# Mutating a nanobody against a tail assembly chaperone

The target is a tail assembly chaperone: MATTSTPAAAPGFGRAIDTLIRAANFTPIKQEVTLADGSEFSFYATPLKAIEREKAQKDAKTDGANDFAMQLLINKAQNENGEQIFKAGDIPALKREIEDEDLQKLILCVLKPRGESGDKQPDMKSAKD

The starting nanobody, numbered sequentially along its chain, is: QVQLVESGGGLVQAGGSLRLSCAASGSIANFYFLGWYRQAPGKERELVAAIINGRTLIYADSVKGRFTISRDNAKNTVYLQMNSLKPEDTAVYYCNFLDISSGPRLPEIPDYWGKGTPVTVSS

Folding the sequences together gives this model.
């Protein structure tokens, strides 16, 4: 009788962690945003991992939610090749030279990428009211 | 754990109005994202309106000018005022809240969903 793999596959050796890993999908998802001037901007994001949340919290200078959200945008926004499209040096410009509505739309895309939990992003035009 | 309960849905004729409410069992004052999604039969769920970071309002193009999102922090409730309703607004409407303000040590970012309130707009 040749070797058998059956004992290694015995019931009870399937681990819960393996089930969770199989359920995950981290394929980058294209995010499309209509900016306040009507132009289109796009980039890619993946579903958020716990390690990424922790890294953004560590990289942020304060424990404030706004600093965390900004840092998450820096760390997570990428091109189709997985390369970051923002750097920490961009934070001053993002805060001072970009319309806040556009900035918040970008941050939302990294917090809740399209396709996460089945969600879709709205067209990203802010209301003036 | 925060629980969300939607109400205010129903049957309405085109051109009519409805006001949806999403009542939370806890404080919503520090939630980063307070939003409404909808899902029509056979369609993917889509974001309809949201209040982001306590101040930025966004709307889907299909509802802009007709729908208004608002909140009452004292009542821990988010509203969606839906005016000039069209048959294509027929869907189950869900509220969704995301809290990132609970400090840097949370093991995950809490993402709360309601069970939905159906809206039917007849022509």
């Amino acid at each position: 009788m040749a070797t058998t793999s059956t004992p290694a596959a015995a019931p009870g050796f399937g681990r819960a962690i393996d089930t969770l890993i199989r359920a995950a999908n981290f394929t980058p998802i294209k995010q499309e945003v209509t900016l306040a001037d009507g132009s289109e901007f796009s980039f890619y994001a993946t579903p958020l991992k716990a390690i990424e949340r922790e890294k953004a919290q560590k990289d942020a200078k304060t424990d404030g939610a706004n600093d965390f959200a900004m840092q998450l945008l820096i760390n997570k926004a990428q091109n189709e090749n997985g390369e970051q499209i923002f750097k920490a040096g961009d934070i001053p410009a993002l805060k001072r030279e970009i319309e806040d509505e556009d900035l918040q739309k970008l941050i939302l895309c990294v917090l809740k990428p399209r396709g996460e939990s089945g969600d879709k992003q709205p067209d990203m035009k802010s209301a003036k009211d | 754990q925060v629980q969300l309960v939607e109400s205010g849905g129903g049957l309405v004729q085109a051109g009519g109005s409805l006001r949806l409410s999403c009542a939370a069992s806890g404080s919503i004052a520090n939630f980063y994202f307070l939003g409404w999604y909808r899902q029509a039969p056979g369609k993917e769920r889509e974001l309809v309106a949201a209040i982001i970071n306590g101040r930025t309002l966004i709307y889907a193009d299909s509802v802009k000018g007709r729908f208004t999102i608002s909140r009452d922090n004292a009542k821990n409730t988010v509203y969606l005022q839906m005016n000039s309703l069209k048959p294509e607004d027929t869907a189950v409407y869900y509220c969704n809240f995301l809290d990132i303000s609970s400090g840097p040590r949370l093991p995950e970012i809490p993402d709360y969903w309601g069970k939905g309130t159906p809206v039917t707009v007849s022509s």

All structures and binding outcomes here are computed predictions, not laboratory measurements.

## CDR2 and CDR3

Do I58R, L106N and D111Q make the predicted complex less stable? In the starting binder, I58 rests against target K105, L106 makes a backbone hydrogen bond with target R53, and D111 forms a salt bridge with target K112.

Yes, predicted stability falls, so the starting sequence remains the working design. No reliable pose emerges. Removing the salt bridge and placing arginine near a target lysine could both hurt.

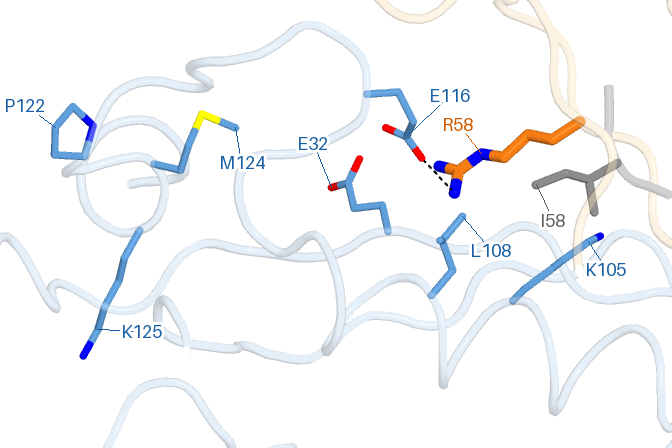
Binder I58R near target K105, L108 and M124, with the old side chain gray, the new one orange and target residues blue. Only one of the repeated predictions is pictured each time, with dashes for its possible hydrogen bonds; only those that persist from model to model count as bonds in the text.

Is the I52L, L106R mutant predicted to be the better binder? Binder I52 lies against target L108, while L106 has its backbone bond to target R53.

Yes, it is predicted better and becomes the working design. L52 contacts both Q104 and L108 on the target, whereas R106 only grazes target R53. Leucine branches farther from the backbone than isoleucine and may fit this helix better, though either mutation could be responsible.

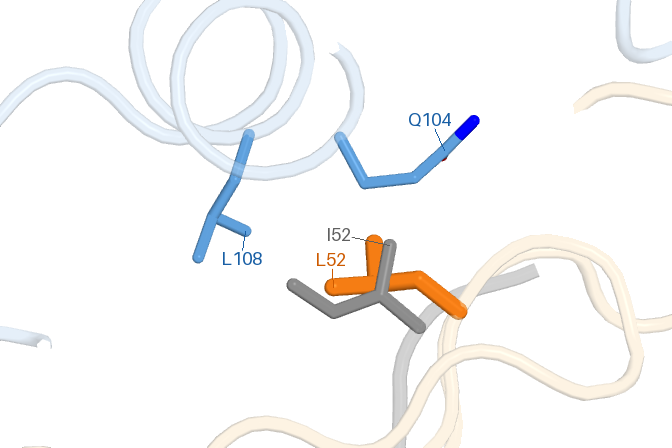
Binder I52L beside target Q104 and L108.

Would you expect P107H and E108Y to help the binder engage? Binder P107 makes a backbone hydrogen bond with target R53, which binder E108 just brushes.

No, they should hinder engagement severely, and neither is kept. The pose shifts, with H107 hydrogen bonding to target E54 and Y108 making a backbone bond to target R53. Trading a negative charge for a bulky ring near that arginine may cost more than the new bonds return.

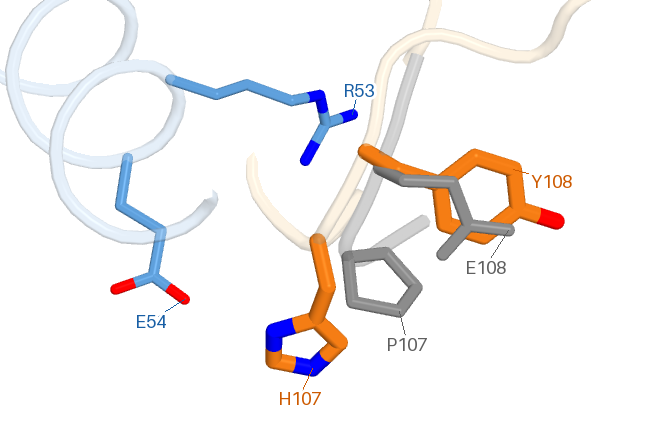
Binder P107H and E108Y with target R53 and E54.

## CDR1 and the target helices

Which way does predicted binding move with Y32I and P107H? Binder Y32 touches target A65, A69, I107 and L111 and hydrogen bonds to target Q104. P107 has its backbone bond to target R53.

Predicted binding moves down, and the working design stands. H107 preserves the backbone bond, but I32 contacts target F68, A69 and L111 with no hydrogen bond. The binder shifts, losing packing at its Y37, T56 and I58. Isoleucine probably cannot replace tyrosine's reach and hydroxyl group.

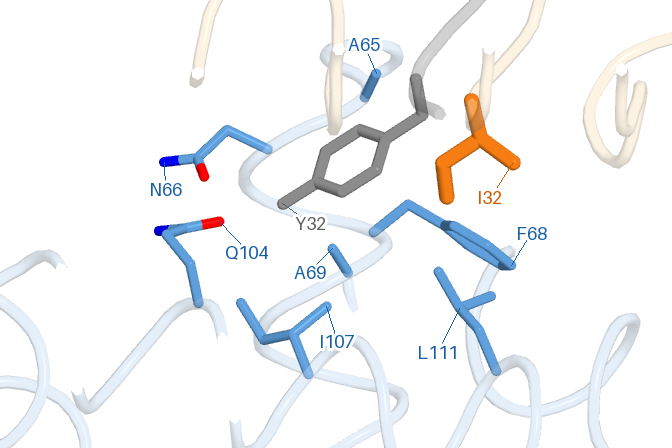
Binder Y32I among target A65, F68, A69, Q104, I107 and L111.

## Around binder positions 58 and 59

Do I58L, Y59N and I109L destabilize the modelled complex? Binder I58 sits against target Q104 and K105, Y59 has no consistent partner, and I109 meets target L48, R53 and F68.

No, the complex is predicted to be more stable, and all three mutations carry forward. L109 keeps the same partners. L58 touches target E101, K105, M124 and K125, while N59 pairs backbone to backbone with target K125. Framework residues Y37, R45 and E46 also pick up target Q121, D119 and K120, respectively. Engaging the target's C-terminal loop plausibly explains the gain, although no single mutation can be credited.

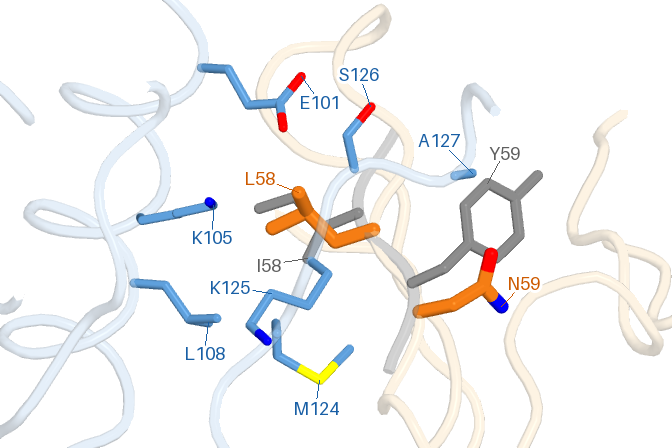
Binder I58L and Y59N with target E101, K105, M124 and K125.

Are N59Y and P107H predicted to give a better binder? Binder N59 and P107 make backbone hydrogen bonds with target K125 and R53, respectively.

Yes, the prediction improves, and this mutant becomes the working design. The restored Y59 holds the backbone bond and adds packing against target A127, while H107 has no lasting contact. Binder Y32 gains target A65 and N66, and binder D61 leans on target K125. Some contacts go, including binder N53's hydrogen bond to target N66 and binder L57's to target A127. The added packing may outweigh those losses, and P107H is evidently tolerable here.

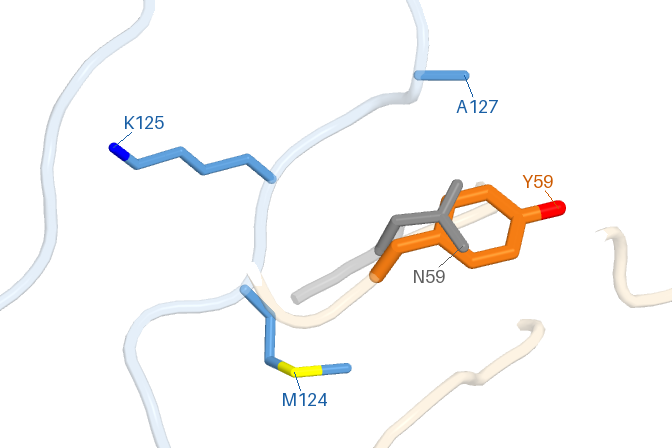
Binder N59Y beside target M124, K125 and A127.

## Along the helix from target D100 to L111

Should F33D, L57Y and I100W help engagement? Binder F33 lies against target L108 and K112, L57 skims target K125 and S126, and I100 contacts target F68 and A69.

No, they are expected to hinder it badly and are dropped. The mutant has no dependable pose. Aspartate would put a charge against a target leucine, and tryptophan may crowd its site, but both explanations are tentative.

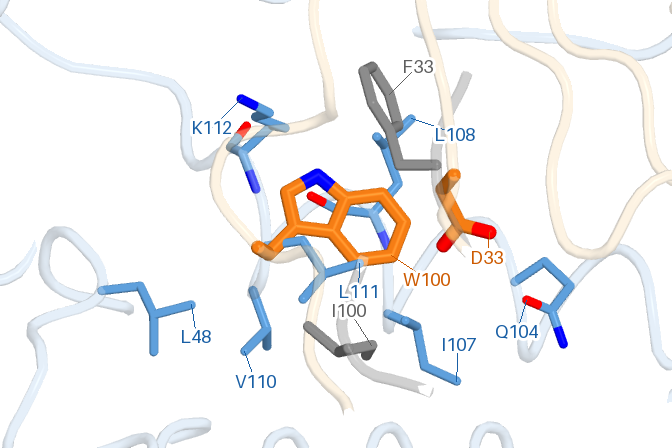
Binder I100W and F33D overlaid on the working design's pose, near target L48, L108, L111 and K112.

Where does predicted binding go with F33S, T56I and S102R? Binder F33 covers target L108 and K112, T56 hydrogen bonds to target D100 and touches target Q104, and S102 has no regular partner.

Predicted binding drops sharply, so the working design stays. In a shifted pose, S33 makes no consistent contact, I56 touches target E101 and Q104 without the hydrogen bond, and R102 grazes target D63 and G64. Binder Y32 also loses target A65, N66 and A69. The missing phenyl ring and threonine hydroxyl are both plausible causes.

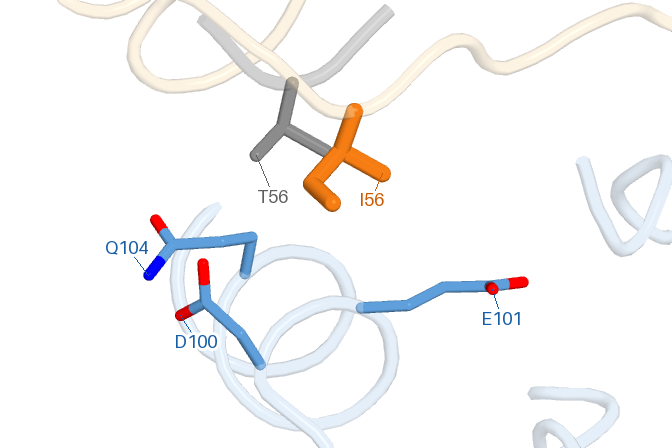
Binder T56I with target D100, E101 and Q104.

Do T56I and E108Y make the predicted association less stable? Binder T56 bonds to target D100 and rests on target Q104, while E108 now has no persistent contact.

Yes, it is predicted to be far less stable, and the pair is discarded. No trustworthy pose is found. Isoleucine cannot make threonine's side-chain hydrogen bond, which may matter, but E108Y could also contribute.

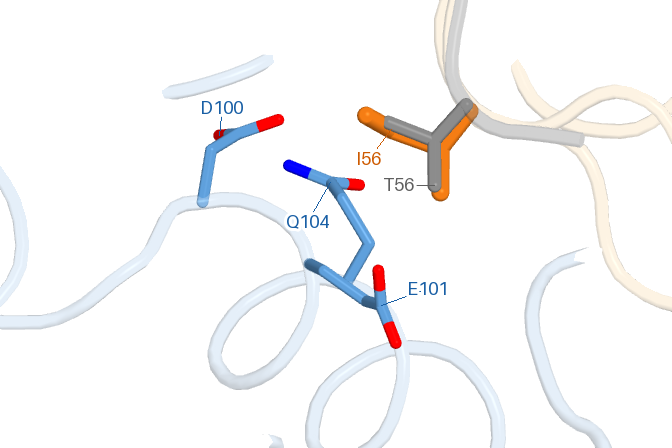
Binder T56I superimposed on the working design's pose, beside target D100, E101 and Q104.

Is a mutant combining T56I, E108Y and L109V predicted to bind better? Binder T56 and E108 start as before, and L109 only brushes target R53.

No, it is predicted to be far worse and is set aside. The pose is again uncertain, and shortening binder residue 109 does not rescue the other two mutations.

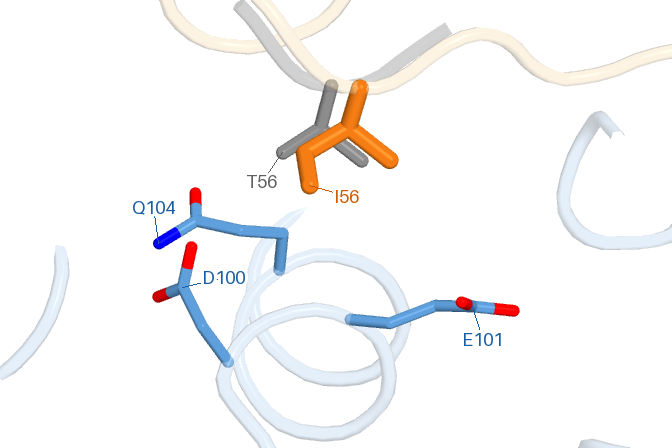
Target D100, E101 and Q104 around binder mutation T56I.

## The edges of the interface

Would you expect A50K and Y59W to aid engagement? Binder A50 lightly touches target M124, while Y59 pairs with the backbone of target K125 and rests on target A127.

No, they should impede it greatly, and neither is retained. Without a convincing pose, the cause is uncertain. A long, charged lysine and a larger ring may leave too little room for the target's C-terminal loop.

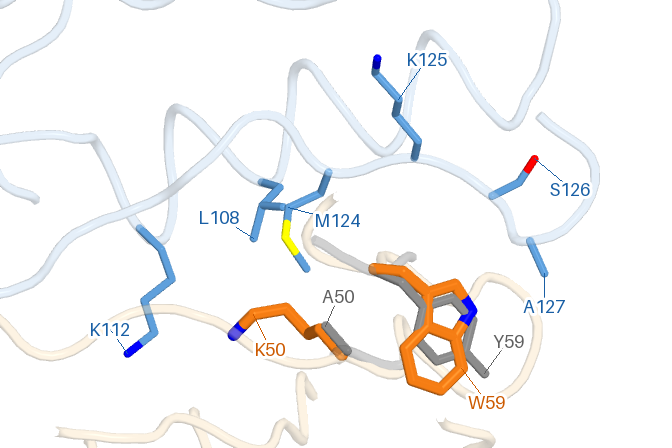
Binder Y59W and A50K placed on the working design's pose, near target L108, M124, K125 and A127.

In which direction do R55G, P104G and R106Y move predicted binding? Binder R55 forms a salt bridge with target D100, while P104 and R106 graze target Q57 and R53, respectively.

The prediction moves steeply downward, leaving the working design unchanged. The mutant cannot be placed reliably. Glycine removes the salt bridge, and two new glycines may also loosen the binder's loops.

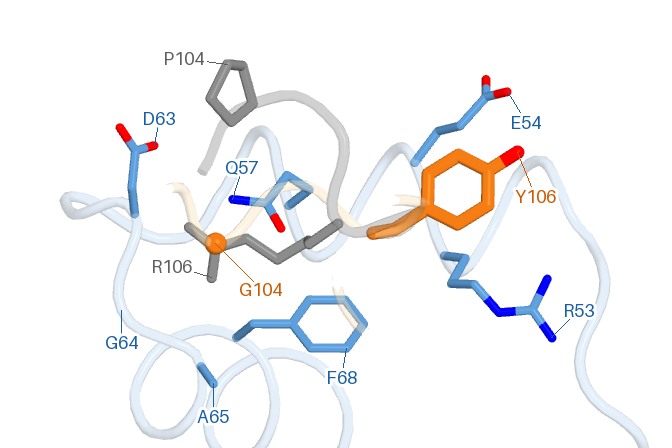
Binder R106Y and P104G near target R53, E54, Q57 and D63.

## The CDR1 aromatics and neighboring loops

Do Y32T, R55K and I100Y weaken the modelled association? Binder Y32 touches target A65, N66, A69, I107 and L111, hydrogen bonding to target N66 and Q104. R55 pairs with target D100, and I100 meets target F68 and A69.

Yes, it is predicted to be much weaker, so the mutations are dropped. T32 retains only target L111, and K55 scarcely reaches target D100. Y100 contacts target L48, F68 and L111 and makes a backbone bond to target Q57. Those gains apparently cannot offset the lost CDR1 ring and salt bridge.

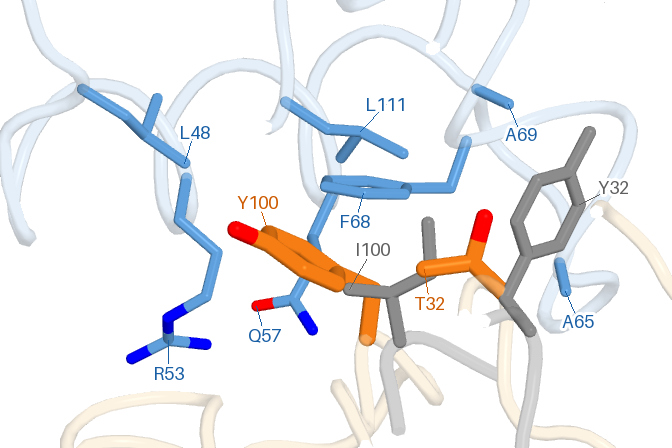
Binder Y32T and I100Y among target L48, Q57, F68, A69 and L111.

Is the F33S, E108Y mutant the better predicted binder? Binder F33 sits on target L108 and K112, and E108 lacks a steady partner.

No, it is predicted to be much worse and is not adopted. S33 and Y108 merely skim target L108 and R53, respectively. The pose moves, separating binder Y32 from target A65 and costing binder R45 its packing against target D119. Serine is probably too small to replace the ring, although E108Y clouds the comparison.

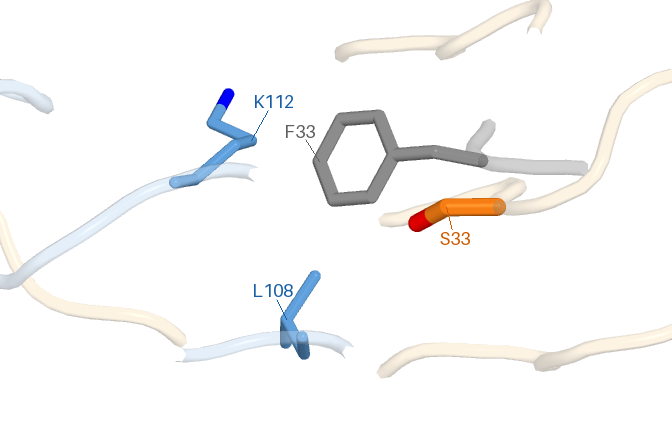
Binder F33S beside target L108 and K112.

Should L58F, D99G and R106L help the binder engage? Binder L58 nestles against target K105, M124 and K125, D99 has no stable target contact, and R106 brushes target R53.

No, engagement should suffer heavily, and the working design holds. The pose shifts and F58 loses consistent contact, even as L106 settles against target R53, E54 and Q57. Phenylalanine may fit poorly between the target's helix and C-terminal loop, while glycine could make CDR3 floppier.

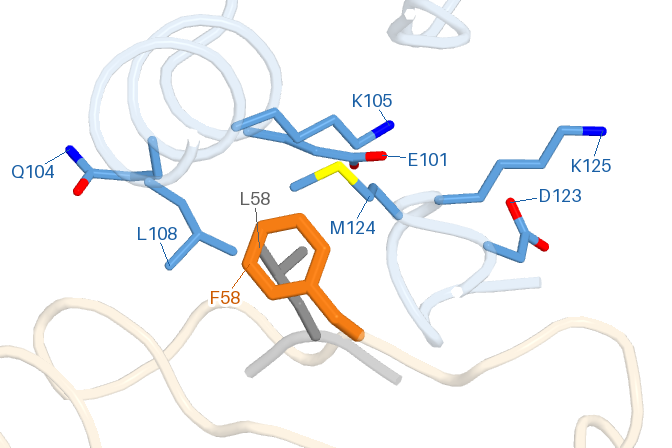
Binder L58F near target K105, M124 and K125.

Which way do S102R and E108Y take predicted binding? Neither original binder residue touches the target consistently.

Predicted binding falls a long way, and the pair is rejected. There is no reliable pose, and the contacts do not explain the loss. The added bulk and more positive charge might disturb CDR3's shape.

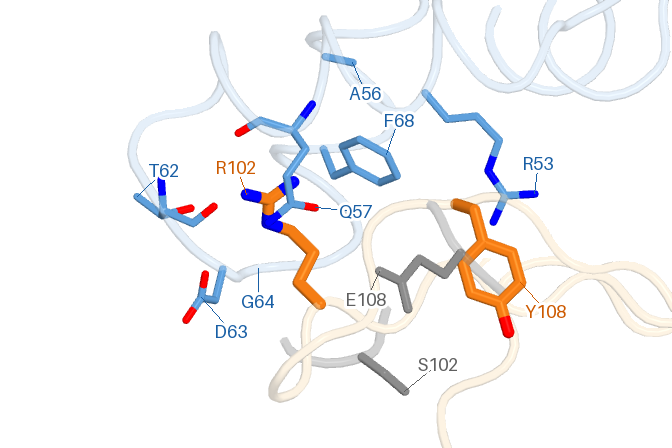
Binder S102R and E108Y laid onto the working design's pose, near target R53, Q57 and D63.

Do Y32L, Y59W and P104W lower the complex's predicted stability? Binder Y32 spans two target helices and bonds to their N66 and Q104. Y59 holds target K125 and A127, and P104 grazes target Q57.

Yes, predicted stability is far lower, and the mutant is not kept. L32 touches only target F68 and L111, W59 skims target D123 to K125 without the backbone bond, and W104 rests on target Q57. Binder D61 also loses its salt bridge to target K125. The mutant probably loosens its hold on both the helices and the C-terminal loop.

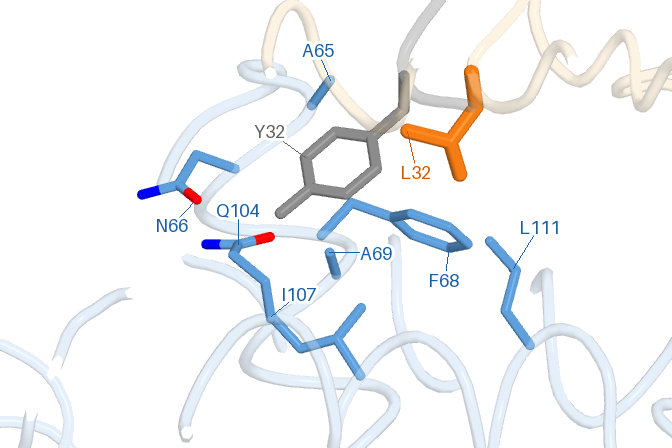
Binder Y32L among target N66, F68, Q104 and L111.

## What this target wants from a binder

The best design carries I52L, I58L, L106R, P107H and I109L. It is predicted to bind far better than the start, with moderate confidence in the modelled interface.

Its sequence is: QVQLVESGGGLVQAGGSLRLSCAASGSIANFYFLGWYRQAPGKERELVAAILNGRTLLYADSVKGRFTISRDNAKNTVYLQMNSLKPEDTAVYYCNFLDISSGPRRHELPDYWGKGTPVTVSS

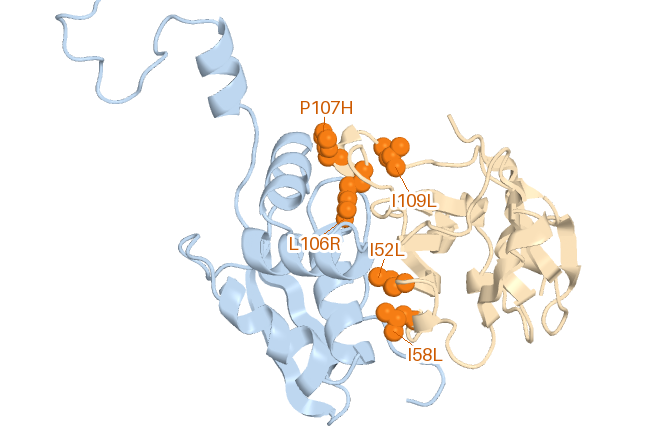
The final complex, with the target pale blue, the binder pale orange and side chains that differ from the start as orange spheres.

The predictions favor aromatic residues in CDR1: Y32 to span the helices and hydrogen bond to target N66 and Q104, and F33 to cover target L108 and K112. In CDR2, they favor leucines at 52 and 58, with R55 and T56 offering a charge and a hydroxyl to target D100. Binder Y59 and framework residues including Y37, R45, L47 and D61 hold the target's C-terminal loop. In CDR3, aliphatic L98 and I100 supply packing, and acidic D111 pairs with target K112.

The predictions disfavor mutants that remove the rings at binder positions 32 or 33, give up the polar contacts to target D100, enlarge binder residues 50, 58 or 59, or include E108Y. Because every mutant combines mutations, these preferences are inferences about each position, not isolated effects.